Designing an antibody against an ABM domain-containing protein

The target is an ABM domain-containing protein with this sequence: MILEVAVLDVIAGRTPQFEINFNMAKKLISSIEGFADLQLQRCLEQPNRYILLVNWDTLESHTTGFRQSAVYQEWKKLLHEFYNPFPVVQHYELINEA

The starting antibody Fv has a heavy chain (HC) and a light chain (LC), each numbered sequentially: VH: QVQLQQSGAELVKPGASVKLSCKASGYTFTGFFMYWVKQRPGQGLEWIGEIYPGDGLTNFNEKFKSKATLTVDKSSSTAYMQLSSLTSEDSAVYYCTRGLFFRYWGQGTLVTVSA VL: DIQMTQSPASLSVSVGETVTITCRASENISSLFAWYQQKQGKSPQLLVYAASKLADGVPSRFSGSGSGTQYSLKINSLQSEDFGSYYCQHNLLNTVTFGGGTKLEIK

Co-folded model of the target and the binder:
């Protein structure tokens, strides 16, 4: 299980449409083999900032399976216009939990 | 191994309601959209609607908005479809299927509406 | 709404023949396009997804192609187990549309 983390800075005034488009985008990313689940959370201190958390079976499920798919092209069409700046994406492995 | 196990055949009277179930196993139930499909005898496939079990988000074919209600029980990994005000037009096999490309299908539930 | 016109509606052919089934959309659609096979009395099974990718376990005699408004399923060297019904499908994310189906019968 690998955690994808992306902080999304959405263009001011565009957050309602971003959230509508994200409901459609969930269908795209959840169709990929190795997808497990996701959360989209909004920052309380900065209302145009979100964090996207995605659990994948393997790193390659995201970096190859999703990123190189035709489905990813539709994801970009739905979401990429809202970002300023474009997010940095990082991956984490679980070290500890309680 | 992803499996979708649907409830058994139903024989019901016009005007009644019926609730069909689809029990999921072999994957994280809350992570994937569940779709429902209708097929009348000798006819094609018709999309009814979908639900995201993670947050309960639904979307419907306009034709079925007043006919079908979609719910889930996260604790039992089970999706439900209730069909209301049944008529002979509702006599069909109903399928549940998972994911954007409908890769995994339940076995279908036959609903027969008979006076 | 996008209309999907699938043709032919039925086809009578012999084992060993090559078959092409087509679907035409009323508007340009994306590669979120699939083909299903349904044998009598059974659930549909995915054959092709993303317009041209073969689902796991599907024989290589099946192939999908197309873009925009026109999509095709080709079955080379038809086998006896290939008889049944075939459906195209497009997912617009807010709407799912099936073609009317093609019944493939033994000549």
């Amino acid at each position: 299980m690998i955690l994808e983390v992306a902080v999304l800075d959405v263009i001011a005034g565009r957050t309602p449409q971003f959230e509508i488009n994200f409901n459609m985008a969930k269908k795209l990313i959840s169709s990929i083999e190795g997808f497990a689940d996701l959360q989209l959370q909004r920052c309380l201190e900065q209302p145009n900032r979100y964090i996207l958390l995605v659990n994948w079976d393997t790193l390659e499920s995201h970096t190859t399976g999703f990123r190189q798919s035709a489905v990813y092209q539709e994801w970009k069409k739905l979401l990429h216009e809202f970002y300023n700046p474009f997010p940095v994406v990082q991956h984490y492995e679980l070290i500890n939990e309680a | 191994q992803v499996q979708l196990q649907q409830s058994g055949a139903e024989l019901v009277k016009p005007g009644a309601s019926v609730k069909l179930s689809c029990k999921a196993s072999g994957y994280t139930f809350t992570g994937f959209f569940m779709y429902w499909v209708k097929q009348r005898p000798g006819q094609g496939l018709e999309w009814i609607g979908e639900i995201y079990p993670g947050d309960g988000l639904t979307n419907f074919n306009e034709k079925f908005k007043s006919k079908a209600t979609l719910t889930v029980d996260k604790s039992s990994s089970t999706a439900y479809m209730q069909l209301s005000s049944l008529t002979s037009e509702d006599s069909a096999v109903y399928y549940c299927t998972r994911g954007l490309f409908f890769r995994y299908w339940g076995q279908g539930t036959l609903v027969t509406v008979s006076a | 709404d996008i209309q999907m016109t699938q043709s032919p509606a039925s086809l009578s052919v012999s084992v060993g023949e090559t078959v092409t089934i087509t679907c035409r959309a009323s508007e340009n659609i994306s590669s979120l396009f699939a083909w299903y096979q349904q044998k009598q009395g059974k659930s549909p099974q995915l054959l092709v997804y993303a317009a041209s990718k073969l689902a796991d376990g599907v024989p290589s005699r099946f192939s999908g192609s197309g873009s925009g408004t026109q999509y095709s399923l080709k079955i080379n060297s038809l086998q006896s187990e290939d008889f049944g019904s075939y459906y195209c499908q497009h997912n617009l994310l807010n709407t799912v549309t099936f073609g009317g189906g093609t019944k493939l019968e033994i000549k």

Every structure and outcome here is a computer prediction, and none is a measurement.

HC G31, in CDR-H1, only grazes target S30, F35 and A36. What happens on mutating G to L at position 31? The mutation is predicted to diminish binding. The leucine packs against target D37, but a greasy side chain is a poor partner for a carboxylate, and the loop may need glycine's small size or flexibility. The starting design remains the current lead.

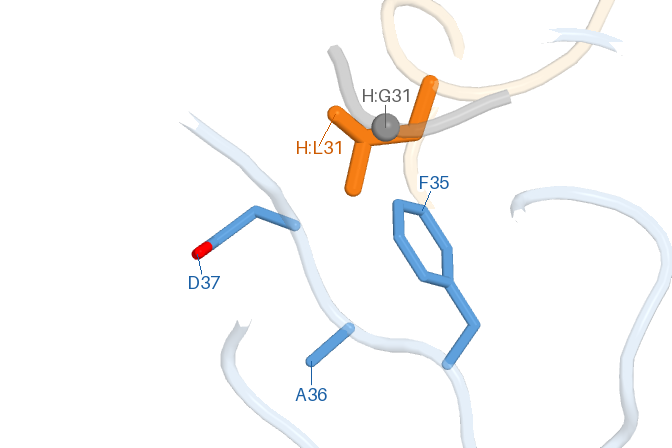
HC G to L at position 31 beside target F35, A36 and D37, with the old side chain gray, the new one orange and target residues blue. Here and below, any dashes link polar atoms that lie close in one sampled model; the discussion ignores those that don't recur across predictions.

HC L57, in CDR-H2, rests against target N23. How does L to H at position 57 fare? It is predicted to be tolerated, with no real gain, and is not kept. The histidine makes no lasting contact with the target, which suggests that the touch on N23 contributes little.

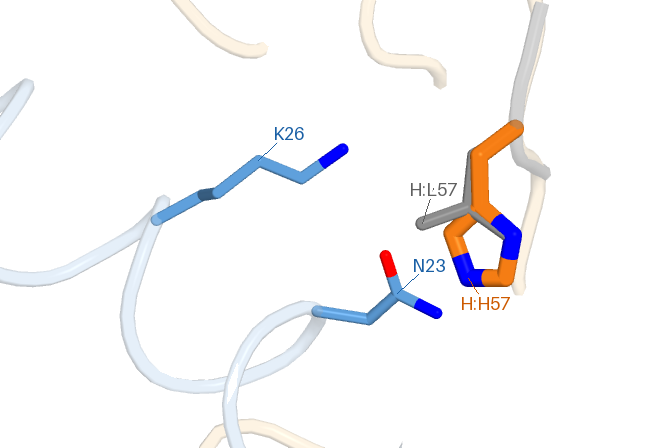
HC L to H at position 57, with target N23 and K26.

HC L100, in CDR-H3, lies against L28 and S31 on a target helix. What does L to A at position 100 do? This mutant is predicted to diminish binding sharply and is discarded. It cannot be placed on the target with confidence, so its contacts are unknown. Alanine is probably too short to cover the hydrophobic surface at target L28.

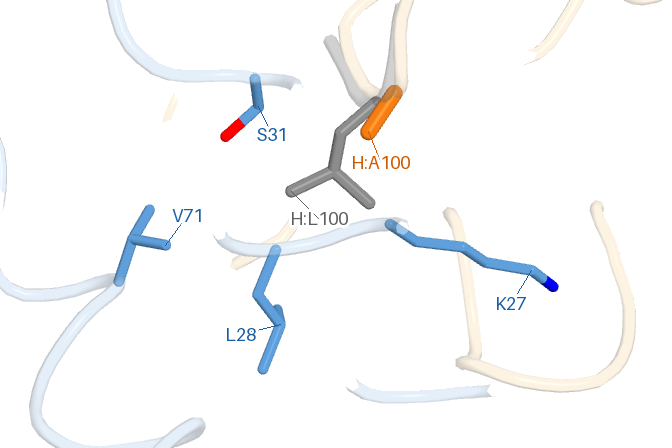
HC L to A at position 100, with target K27, L28, S31 and V71.

And what of L to I at position 100 of the HC, at that same contact with target L28 and S31? Predicted binding is about unchanged, and the current lead keeps leucine. Isoleucine retains both contacts and also reaches target K27. Taken with alanine, this suggests that hydrophobic bulk matters here more than the exact branching.

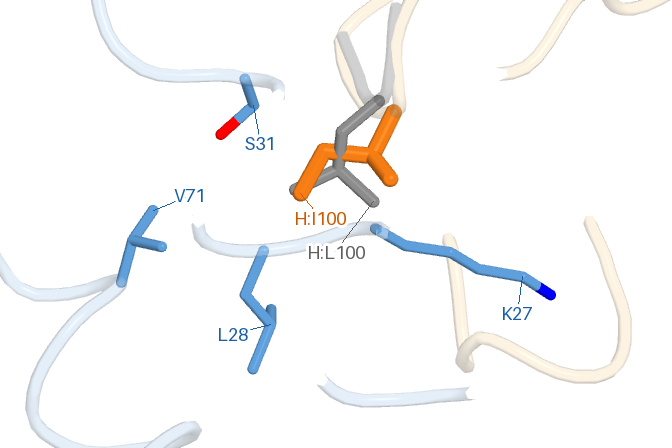
HC L to I at position 100, with target K27, L28, S31 and V71.

HC F32, in CDR-H1, packs against target S30 and F35. What follows from F to H at position 32? The mutation is predicted to be advantageous, and this mutant becomes the current lead. Histidine hydrogen bonds to the backbone of both target residues, while HC Y104 gains a hydrogen bond to target E33. Where the target helix gives way to a loop, exposed backbone groups likely favor a polar ring over phenylalanine, which cannot make such bonds.

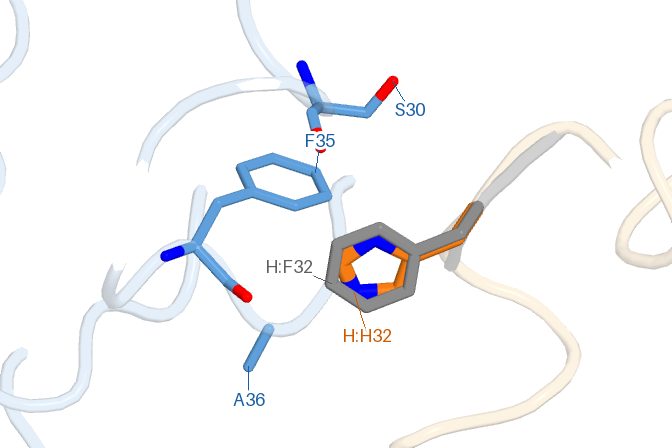
HC F to H at position 32, with target S30, F35 and A36.

HC F102, in CDR-H3, has no consistent contact with the target. Does F to M at position 102 matter? It is predicted to boost binding and joins H32 in the current lead. Methionine makes no consistent contact either, so the contacts do not explain the gain. An indirect effect on how the loop sits is possible.

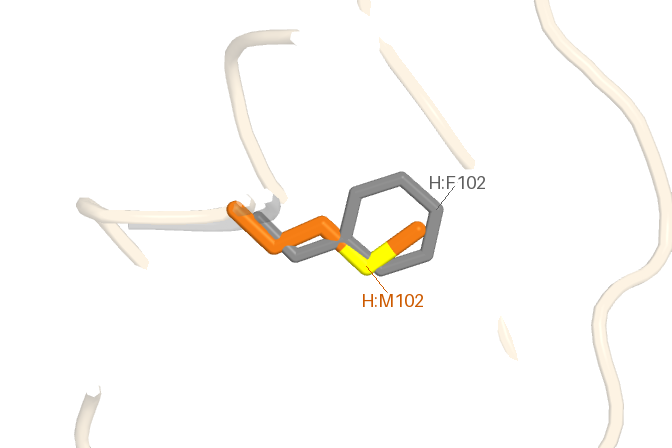
HC F to M at position 102, with no target residue near enough to draw.

HC Y52, in CDR-H2, packs against target K26. How does the interface respond to Y to R at position 52? The mutation is predicted to be severely damaging, so tyrosine stays. Arginine still lies against K26, but brings one positive charge close to another, and repulsion is the likely cost. A contact between HC T28 and target D37 also disappears.

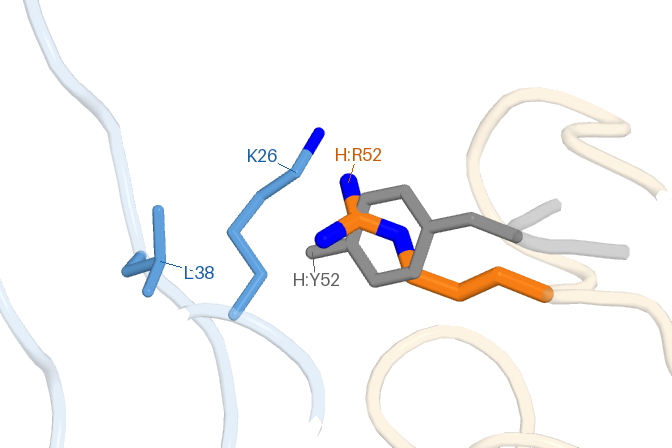
HC Y to R at position 52, with target K26 and L38.

HC F101, in CDR-H3, sits against target V71. What comes of F to L at position 101? Predicted binding falls steeply, and the mutant is set aside. Leucine misses V71 and merely brushes target S31. LC S31 gains a hydrogen bond to target E74, but HC T28 and L57 lose their contacts with target D37 and N23. The reach and broad face of the aromatic ring seem to matter more than hydrophobicity alone.

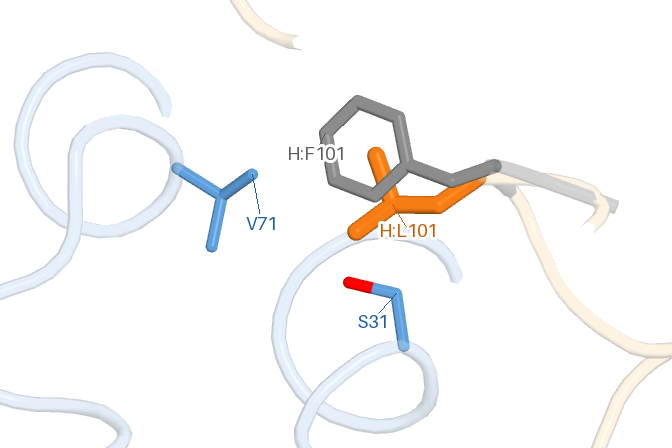
HC F to L at position 101, with target S31 and V71.

The next mutant combines HC F to M at position 101 with LC S to T at position 30, S to N at position 31 and L to V at position 93. Beforehand, HC F101 packs on target V71, while LC S30 and S31 graze target E74 and A70, respectively. LC L93 lies against target M24, K27 and L28, with a backbone hydrogen bond to K27. How does the combination fare? It is predicted to diminish binding greatly, and none of it is kept.

HC M101 only skims target S31 and V71. LC T30 packs against target E74, and LC N31 has no stable contact. LC V93 keeps the hydrogen bond and its hold on target M24 and L28, but stops packing on K27. LC L32 shifts from target L28 to V71. Losing the ring at HC 101 is a plausible cause, given the leucine result, but these mutations cannot be judged separately.

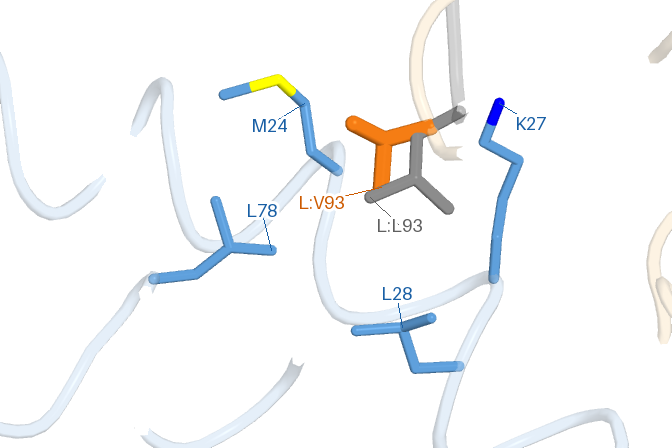
LC L to V at position 93, with target M24, K27, L28 and L78.

HC Y35 makes only a glancing contact with target K27. What is the effect of Y to K at position 35? The mutation is predicted to be damaging and is dropped. The lysine has no steady hold on the target, although LC L93 gains a contact with target L78. A positive charge may be unwelcome near target K27, or the tyrosine may support the surrounding loops.

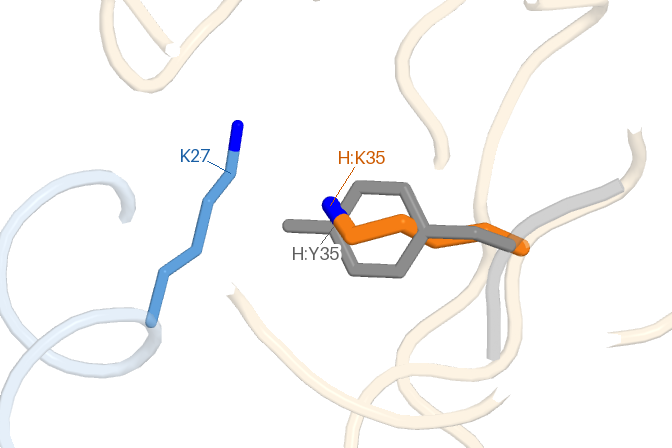
HC Y to K at position 35, with target K27.

Another mutant carries HC M to I at position 34 and T to I at position 58, along with LC L to K at position 92 and N to Q at position 94. Of the old residues, only LC N94 touches the target, and only lightly, at K27. What do they do together? The set is predicted to boost binding, and all four enter the current lead. LC Q94 packs against target M24, while the other three still make no regular contact. HC L100 trades target S31 for K27. Glutamine's extra length may help, but no single mutation can be credited.

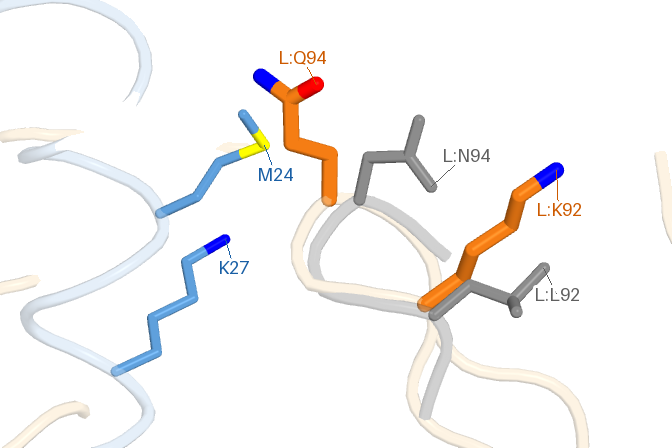
LC N to Q at position 94 and L to K at position 92, with target M24 and K27.

HC F33, in CDR-H1, lies against target K26 and K27. What about F to M at position 33? The prediction is essentially neutral, so phenylalanine stays. Methionine keeps K27 but lets go of K26, and HC F101 picks up target S31. A flexible nonpolar side chain seems to serve about as well as a ring against the hydrocarbon stem of a lysine.

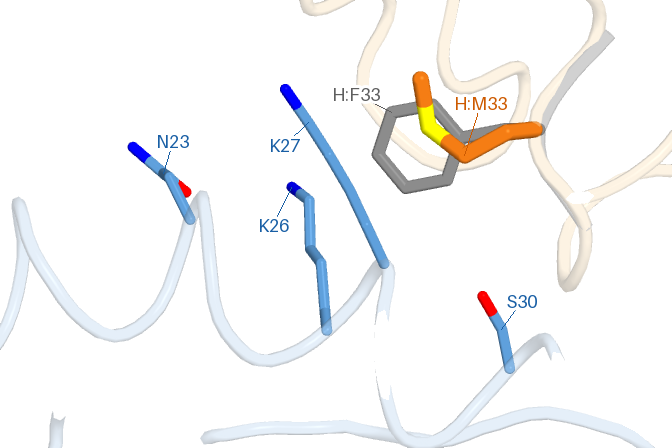
HC F to M at position 33, with target N23, K26, K27 and S30.

In the current lead, HC G31 lightly touches target S30, F35, A36 and D37. How does G to Y at position 31 turn out? A large loss of binding is predicted, and glycine is retained. Tyrosine packs on target A36 and D37 and hydrogen bonds to D37, and some packing is gained elsewhere. However, HC H32 loses both its packing and its hydrogen bond with target F35, and HC T28 loses target D37. As with leucine, added bulk probably keeps the loop from settling against this target strand.

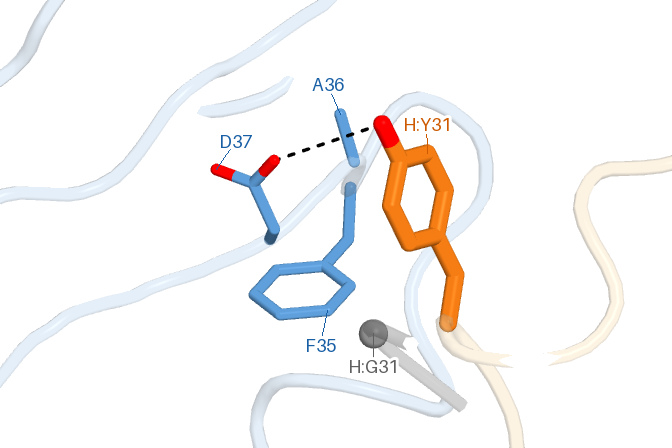
HC G to Y at position 31, with target F35, A36 and D37.

LC Q94, in CDR-L3, packs against target M24. Where does Q to D at position 94 lead? It is predicted to be tolerated without improving binding, and is not adopted. Aspartate leaves M24 and only grazes target K27, forming no salt bridge, while HC L100 returns from target K27 to S31. The glutamine's contact therefore looks dispensable and is unlikely to explain the earlier combined gain by itself.

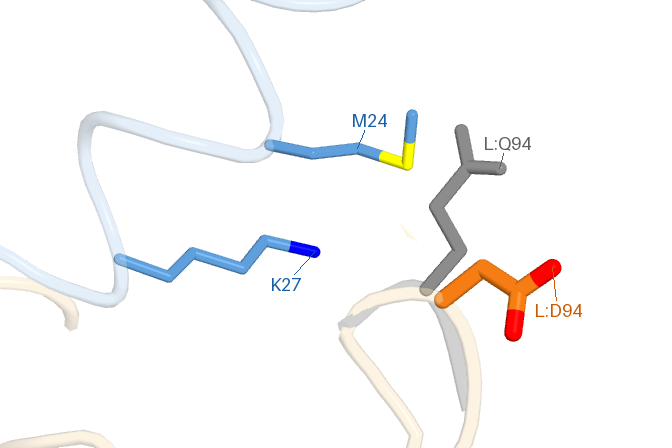
LC Q to D at position 94, with target M24 and K27.

LC I29, in CDR-L1, has no persistent contact with the target. Does I to V at position 29 make a difference? Predicted binding hardly moves, and the current lead stands. Valine also stays off the target, and the loop presumably accommodates the slightly smaller side chain.

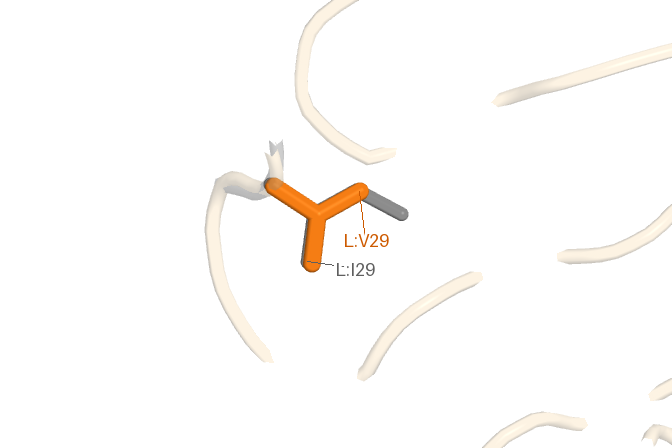
LC I to V at position 29, with no target residue near enough to draw.

The best design overall carries HC H32, I34, I58 and M102, with LC K92 and Q94. It is predicted to bind far better than the starting design, through a confidently modelled interface.

Its sequence is: VH: QVQLQQSGAELVKPGASVKLSCKASGYTFTGHFIYWVKQRPGQGLEWIGEIYPGDGLINFNEKFKSKATLTVDKSSSTAYMQLSSLTSEDSAVYYCTRGLFMRYWGQGTLVTVSA VL: DIQMTQSPASLSVSVGETVTITCRASENISSLFAWYQQKQGKSPQLLVYAASKLADGVPSRFSGSGSGTQYSLKINSLQSEDFGSYYCQHNKLQTVTFGGGTKLEIK

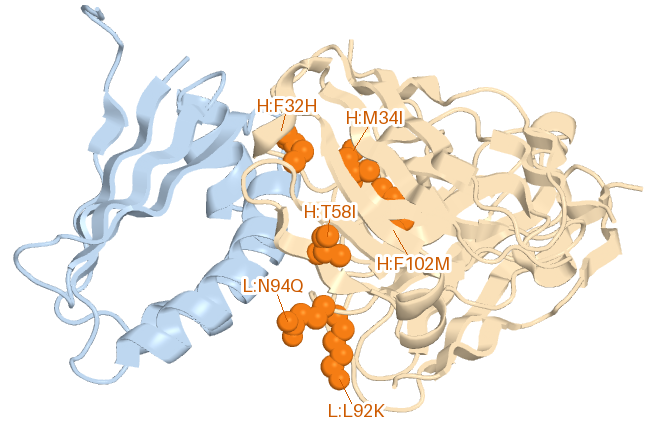
The final complex, with the target pale blue, the antibody pale orange and side chains that differ from the start as orange spheres.

For this target, the predictions favor hydrophobic cover over the helical patch of M24, L28 and V71. That means leucine or isoleucine at HC 100 and phenylalanine at HC 101, with LC L32 and L93 alongside. Target K26 and K27 suit nonpolar packing from HC Y52 and from phenylalanine or methionine at HC 33, with salt bridges from HC D55 and E50, respectively. Histidine at HC 32 pairs with the target backbone at S30 and F35, and HC R103 and Y104 engage target E33. Methionine is favored at HC 102, though it makes no steady contact.

The predictions disfavor bulk at HC 31, a small side chain at HC 100, loss of the ring at HC 101, and positive charges at HC 35 or 52, near the target's lysines. HC 57, LC 29 and LC 94 appear more forgiving.